Matrixin from Friedmanniella presents a long site with mixed chemistry: the exposed backbone of a strand, small hydrophobic side chains on strands and loops, and a polar cluster of histidines around a glutamate. A binder has to satisfy those backbone groups and cover the nonpolar surface without stranding its own charges. All structures and binding effects here are model predictions, and experiments might show something different.

Target sequence: MRTSLVALASFLTVLASSLLTTPGAEAAITSVYWPEDVVYVQDLTAGLRTADGSPVWPVKAAAERWDDANPVDFRYTTKACPTGAQCVVVRQAELAAPVVGSGATGRSGPDIVSAAVVLDTTFGRTNGPTRRRNVVCHELGHTLGLQHSPGSCMTSHVTDERYPSKADIKNLVALYGHR

Starting minibinder, 68 residues: DEEEENIEKIFKQLLEAYKDLLWSFLKKKKKNGKEFEFEMDLYMFPGTKEEEKMKEMLQEYLKKMQKV

Modelled complex:
């Protein structure tokens, strides 16, 4: 009896690394989402322009790309979000190297209740439009409840990927199917 | 230590950049009486040695903030 319990416990400890250790972390989604369909994207960076007159941060284009193929309706605005609306605020600020961007959510149970994106001033001045699009696309994806995923703008580190992938869209559909 | 000074600078700049979001979040937490969580991602180039330390320190800071 004592020997059987010790052997069982030892066996379960070794093999229970597959039972007690969480098998694979969630690869691409969280368990939180915006409870309503419409999410405003307030772009406080819209006045920042490159020498050719294009926006430094392509927030509108990135938000529209996420909107085209997902259950959430991103609505771009340069004005304050309506009172009580679901809102992502996008701003530029100086972040210390090596951080080039950040996305954050406030959450209550399964609900995202607030979100913001901060885009690095120095990165925006020193990098080209492909990399600036990558950062905006990436951070907006986080505000929808996505985690990292390879082969798209949701890759865990800065790349030249400008767009969500089909896999990202499937992840959004799966996440928002729980709503 | 230069690495720790850089991490502290990043924290201070993120806190300043997010202060309005954090303030809004705290007001909603007080009003509703429910537990609120704050989640943040840091985006950077691959191969940065500071990344692991920054994520650990950020997680500890966020846990401290969520107790308030």
């Amino acid at each position: 009896m004592r020997t059987s319990l010790v052997a069982l416990a030892s066996f379960l400890t070794v093999l229970a690394s597959s039972l007690l250790t969480t098998p694979g972390a969630e690869a691409a989604i969280t368990s939180v989402y915006w409870p309503e369909d419409v999410v405003y994207v307030q772009d406080l960076t819209a006045g920042l322009r490159t020498a050719d007159g294009s926006p430094v941060w392509p927030v509108k284009a990135a938000a529209e790309r996420w909107d085209d193929a997902n259950p959430v309706d991103f609505r771009y605005t340069t004005k304050a979000c309506p009172t009580g609306a679901q809102c992502v605020v996008v701003r530029q600020a100086e972040l210390a190297a090596p951080v080039v961007g950040s996305g954050a959510t406030g959450r209550s149970g399964p609900d995202i209740v607030s979100a913001a994106v901060v885009l690095d001033t120095t990165f925006g001045r020193t990098n080209g439009p492909t990399r600036r699009r990558n950062v905006v696309c990436h951070e907006l994806g986080h505000t929808l409840g996505l985690q990292h995923s390879p082969g798209s703008c949701m890759t865990s580190h800065v790349t030249d990927e400008r767009y969500p992938s089909k896999a990202d869209i499937k992840n959004l559909v799966a996440l928002y199917g729980h709503r | 230590d230069e690495e720790e000074e850089n991490i502290e600078k990043i924290f201070k700049q993120l806190l300043e950049a997010y202060k309005d979001l954090l303030w809004s979040f705290l007001k909603k937490k007080k009003k509703n009486g429910k537990e609120f969580e704050f989640e943040m991602d840091l985006y950077m180039f691959p191969g940065t040695k500071e990344e692991e330390k920054m994520k650990e320190m950020l997680q500890e800071y966020l846990k401290k903030m969520q107790k308030v």

The binder's first helix lies across target residues including L95, A104 and V118. Its strand pairs with the target backbone from V100 to R107, placing binder D41 beside target H138, E139 and H142, and binder Y43 between target V100, V135, H138 and V158. A loop and a second helix then meet target P98 and H157. Throughout, residues numbered up to 68 are the binder's, and higher numbers are the target's.

The first step is W23E, and the variant's affinity is estimated to be higher than that of the starting design. Neither side chain at this first-helix position keeps in touch with the target, although binder L42 newly meets V99. The benefit may be indirect, since the contacts offer little explanation. W23E is carried forward.

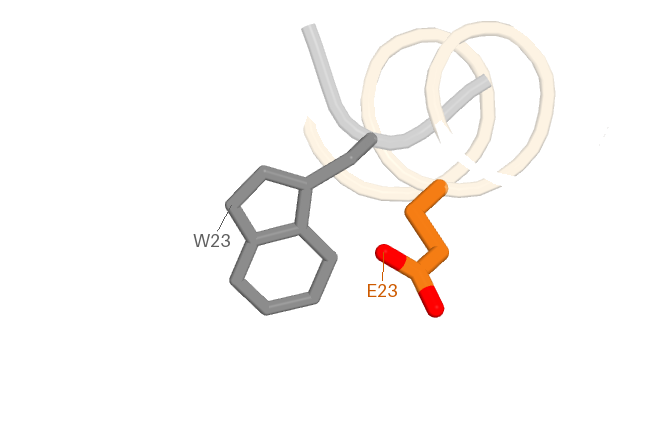
W23E, in the close-up colours of gray for the old side chain, orange for the new and blue for target residues, none of which is near enough to draw here. Dashes in these pictures mark polar contacts in a single prediction; the text counts only contacts that most of the models share.

The L21F/E37I/M54L/M65I variant probably binds better than the best design so far, by prediction. In the first helix, F21 extends the leucine's contact with A116 to A104 and A115, small residues that leave room for a ring. On the strand, I37 keeps its backbone pairing with R107 and also rests against that residue. L54 touches P98 as the methionine did, and position 65 stays off the interface. Added nonpolar contact is a plausible cause, but the credit cannot be divided. All four mutations stay.

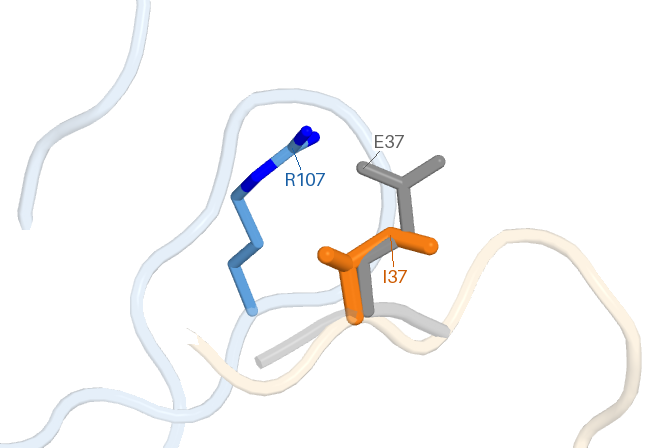
E37I beside target R107.

Given Q13K/A17E/K28W/Y43V, the binder is predicted to bind far worse. The first helix gains contacts: K13 lies against E94 and L95, E17 forms a salt bridge with R91, and W28 reaches S108 and V113. V43 keeps its backbone pairing but loses N134, S156 and the tyrosine's side-chain hydrogen bonds. An underfilled pocket may outweigh the gains, though no mutation is isolated. The set is dropped.

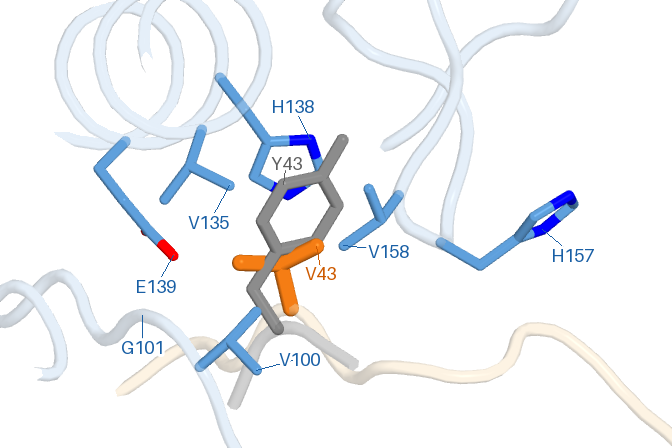
Y43V among target V100, V135, H138 and V158.

With Q13N, estimated affinity is close to that of the best design so far. The glutamine only grazes the E94 to A96 loop, and the shorter asparagine settles against L95, while binder I10 loses A96. These small changes may cancel, and Q13 stays.

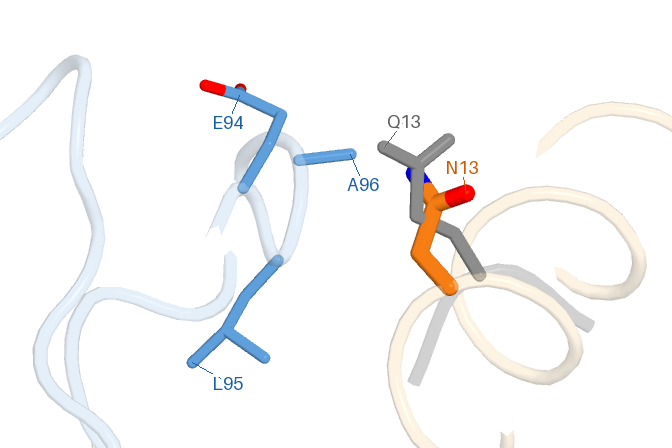
Q13N near target E94, L95 and A96.

The I10Q variant is also expected to bind about equally. The isoleucine, early in the first helix, touches A96, A97 and P98. Glutamine keeps A96 and hydrogen-bonds to the backbone of A97, so a polar contact seems able to stand in for nonpolar ones here. I10 is retained.

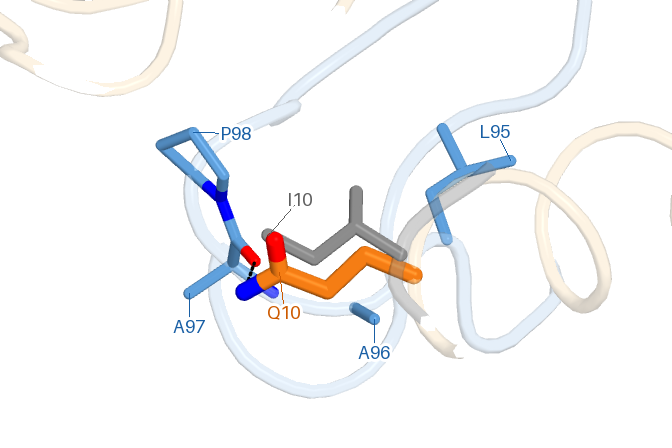
I10Q beside the target loop from L95 to P98.

If the binder is given L14M/F25Q/E35T/E51N, the prediction is weaker binding. M14 sits more firmly on L95 and reaches V99, and Q25 trades the ring's contact with G106 for a hydrogen bond to S114. T35 loses the backbone pairing with G109, and N51 leaves H157 for P98. Losing hydrogen bonds on both flanks of the strand could explain the decline. None of the four is kept.

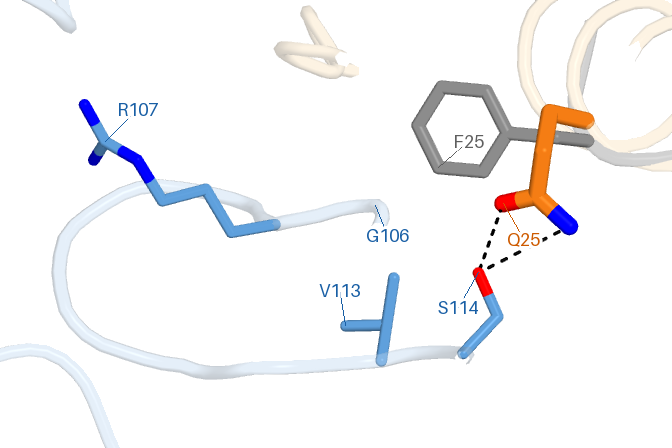
F25Q near target G106, R107, V113 and S114.

For M44R, affinity is estimated to be far lower than that of the best design so far. In the loop after the binder's strand, methionine covers P98 and V99. Arginine keeps P98 and the backbone pairing with V158 but loses V99, and binder E51 loses its hydrogen bond to H157. A charged group probably suits this nonpolar patch poorly, and M44 stays.

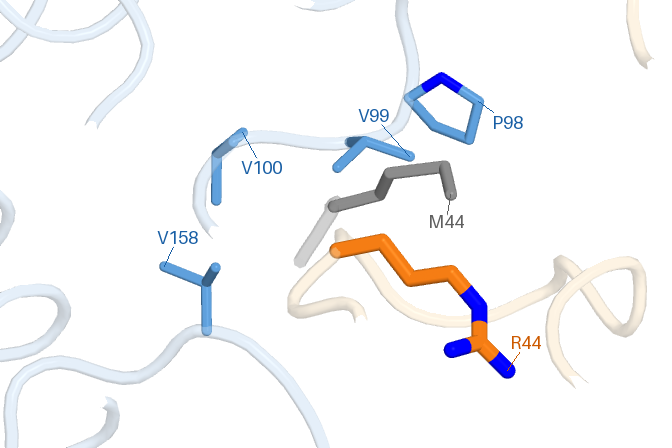
M44R among target P98, V99, V100 and V158.

The L14F/E35A/L42V/M44L variant binds far worse in the prediction, and the binder shifts on the target. F14 only brushes L95 and S102, A35 loses the pairing with G109, and binder L54 leaves P98. V42 does contact V99, and L44 keeps the methionine's partners, so the loss cannot simply be assigned to position 44. The set is discarded.

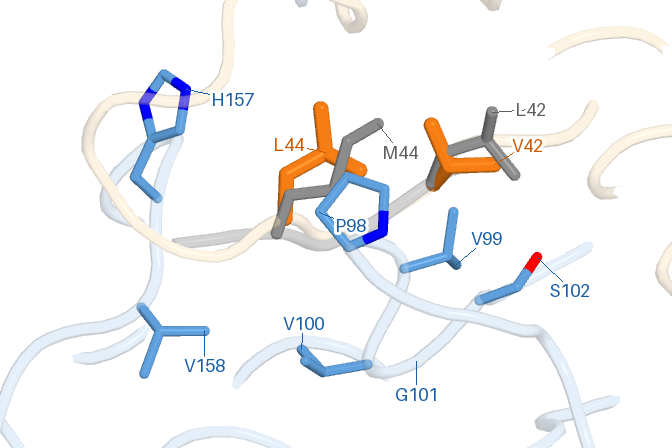
M44L and L42V near target P98, V99 and V158.

Given Y18H, the binder is expected to bind better. Histidine, in the first helix, keeps the tyrosine's contacts with S102, A104 and V118 and its hydrogen bond to S102, losing the one to that residue's backbone. Elsewhere, binder F21 gains T105 and binder D41 hydrogen-bonds to H138. The smaller polar ring may let helix and strand seat more comfortably. H18 is carried forward.

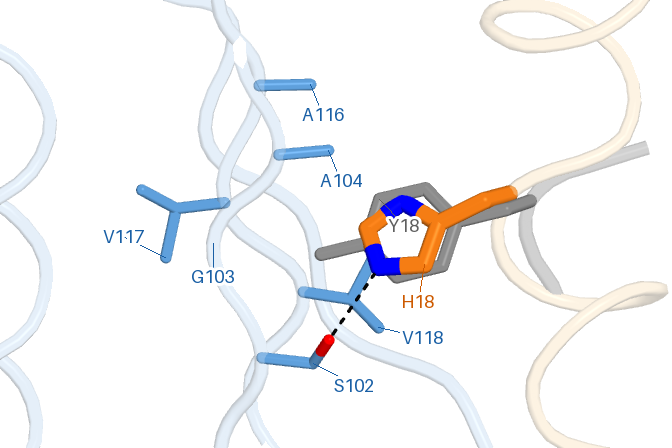
Y18H facing target S102, A104 and V118.

The K34L/E39K/M44R/E50N variant's estimated affinity is far below that of the best design so far. K39 keeps its backbone pairing with T105, but replaces a salt bridge to R107 with a like charge. R44 loses both V99 and the pairing with V158, N50 leaves P98, and L34 scarcely reaches S108. Since M44R alone already carries a large predicted penalty, the cost of the charge reversal is unknown. All four are dropped.

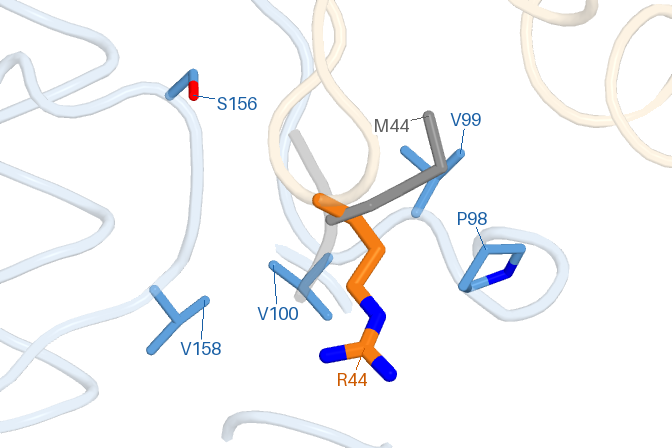
M44R near target P98, V99 and V158.

The I37P/F38Y/P46D/E51Y variant probably binds far worse, as modelled. Proline has no backbone NH to donate, and P37 loses the pairing with R107. The binder shifts, with its E39 now pairing with R107 instead of T105. Y38 moves from A104 to S108, D46 has only a weak hold on H157, and Y51 leaves H157 for H148. A disturbed strand register is a likely contributor, and the set is not kept.

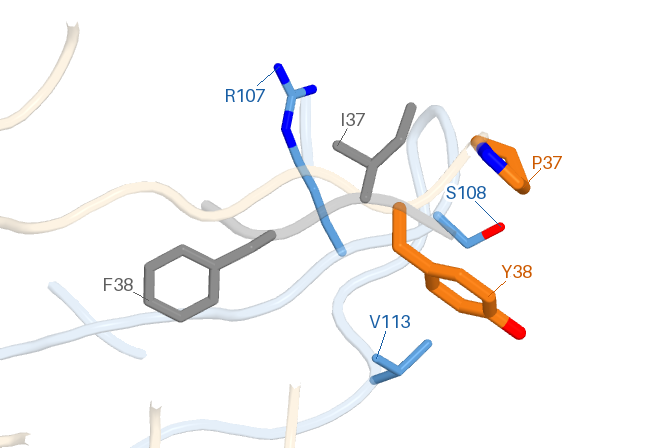
I37P and F38Y near target R107, S108 and V113, with the old binder laid onto the new pose.

If the binder is given Y43F, it is predicted to bind no differently. Phenylalanine preserves the backbone pairing and touches the same pocket residues, while giving up hydrogen bonds to N134, H138 and the backbone of H157. This suggests that the ring matters more than its hydroxyl. The best design so far keeps Y43.

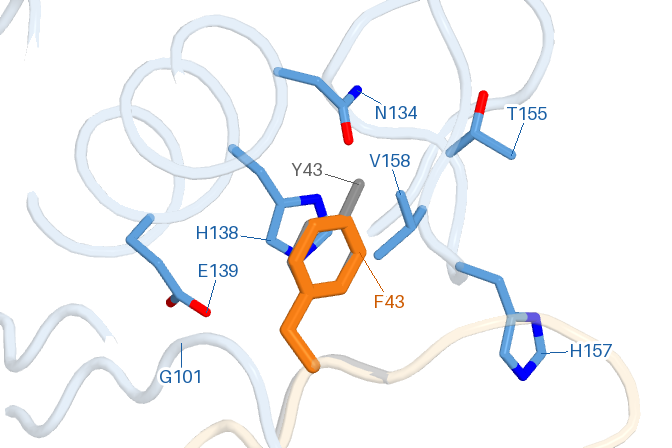
Y43F among target N134, H138, H157 and V158.

With M44A, affinity is estimated to be lower. Like arginine, alanine keeps P98 and the pairing with V158 but loses V99. The penalty is milder, which fits the idea that uncovering this patch has a cost and placing a charge there adds to it. M44 is retained.

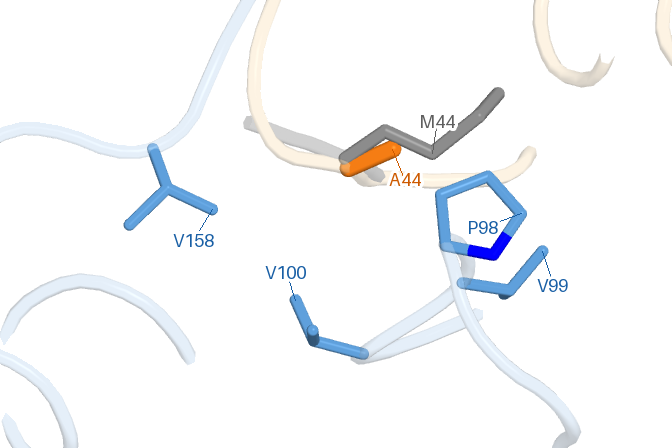
M44A beside target P98, V99, V100 and V158.

The K64E variant is expected to bind about equally. Neither residue, late in the second helix, makes lasting contact with the target, which may be why the charge reversal goes unnoticed. K64 stays.

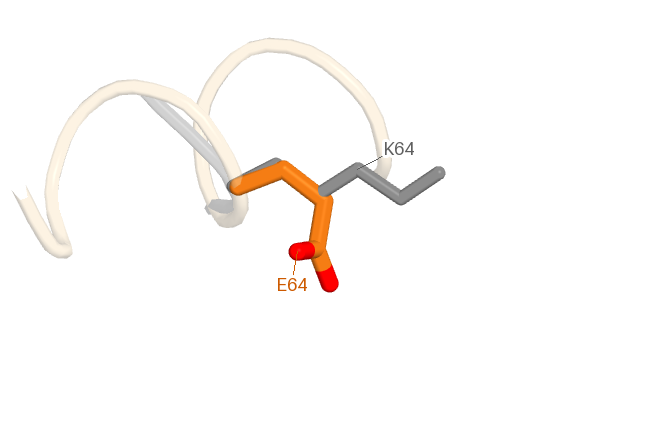
K64E, with no target residue near enough to draw.

Given L14Y/I37Y/Y43Q/P46L, the binder is predicted to bind far worse. Y14 abandons L95 and V99 to hydrogen-bond with S102, Y37 keeps the isoleucine's contacts, and L46 loosens from H157. Q43 retains its backbone pairing but otherwise rests only on V100 and H138. As with valine, removing the ring accompanies a large loss, though again alongside other mutations. The set is dropped.

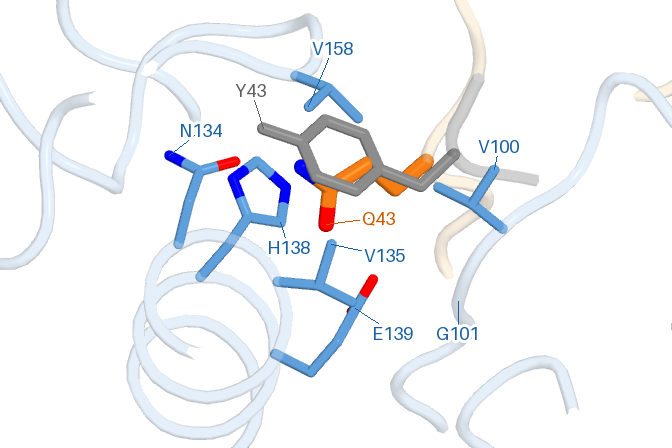
Y43Q among target V100, V135, H138 and V158.

For Q13N/L14V/A17K/Y43F, estimated affinity is higher than that of the best design so far. N13 hydrogen-bonds to the backbone of E94 and L95, and V14 keeps L95 and V99. K17 retains the backbone hydrogen bond to R91 and adds contact with A93 and L95, presumably through its long aliphatic stem. F43 still fills the pocket. Q13N and Y43F each made little difference alone, so the gain may come from positions 14 and 17 or from the combination. All four are kept.

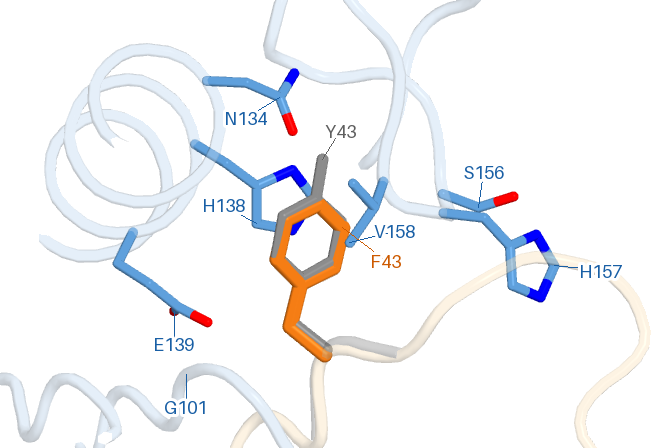
Y43F among target G101, H138, H157 and V158.

The best design overall is therefore W23E/L21F/E37I/M54L/M65I/Y18H/Q13N/L14V/A17K/Y43F. It is predicted to bind far better than the starting design, and its interface is modelled with confidence.

Final sequence: DEEEENIEKIFKNVLEKHKDFLESFLKKKKKNGKEFIFEMDLFMFPGTKEEEKLKEMLQEYLKKIQKV

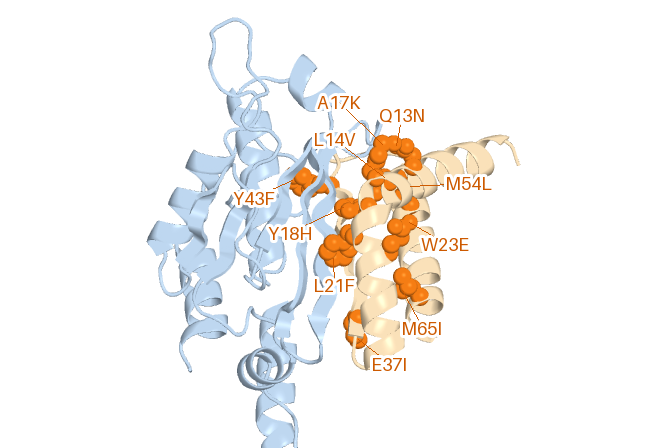
The final complex, with the target pale blue, the binder pale orange and side chains that differ from the start as orange spheres.

For this target, the predictions favor an unbroken binder strand pairing with the target backbone through positions 37, 39, 41 and 43, flanked by E35 pairing with G109 and M44 with V158. They favor an aromatic ring at binder position 43, with the hydroxyl optional, and methionine at 44 over P98 and V99. In the first helix, histidine is preferred to tyrosine at 18. The best design also has phenylalanine at 21 over the target's alanines, a small aliphatic residue at 14, lysine at 17 and isoleucine at 37, although these are supported only in combination. E39 facing R107 and E51 facing H157 look worth keeping, while D41 beside the histidines is never varied. Binder positions 10, 13 and 64 appear more forgiving.

The clearest changes to avoid are arginine or alanine at binder position 44. With less certainty, the predictions also disfavor proline at 37, non-aromatic residues at 43 and large rings at 14.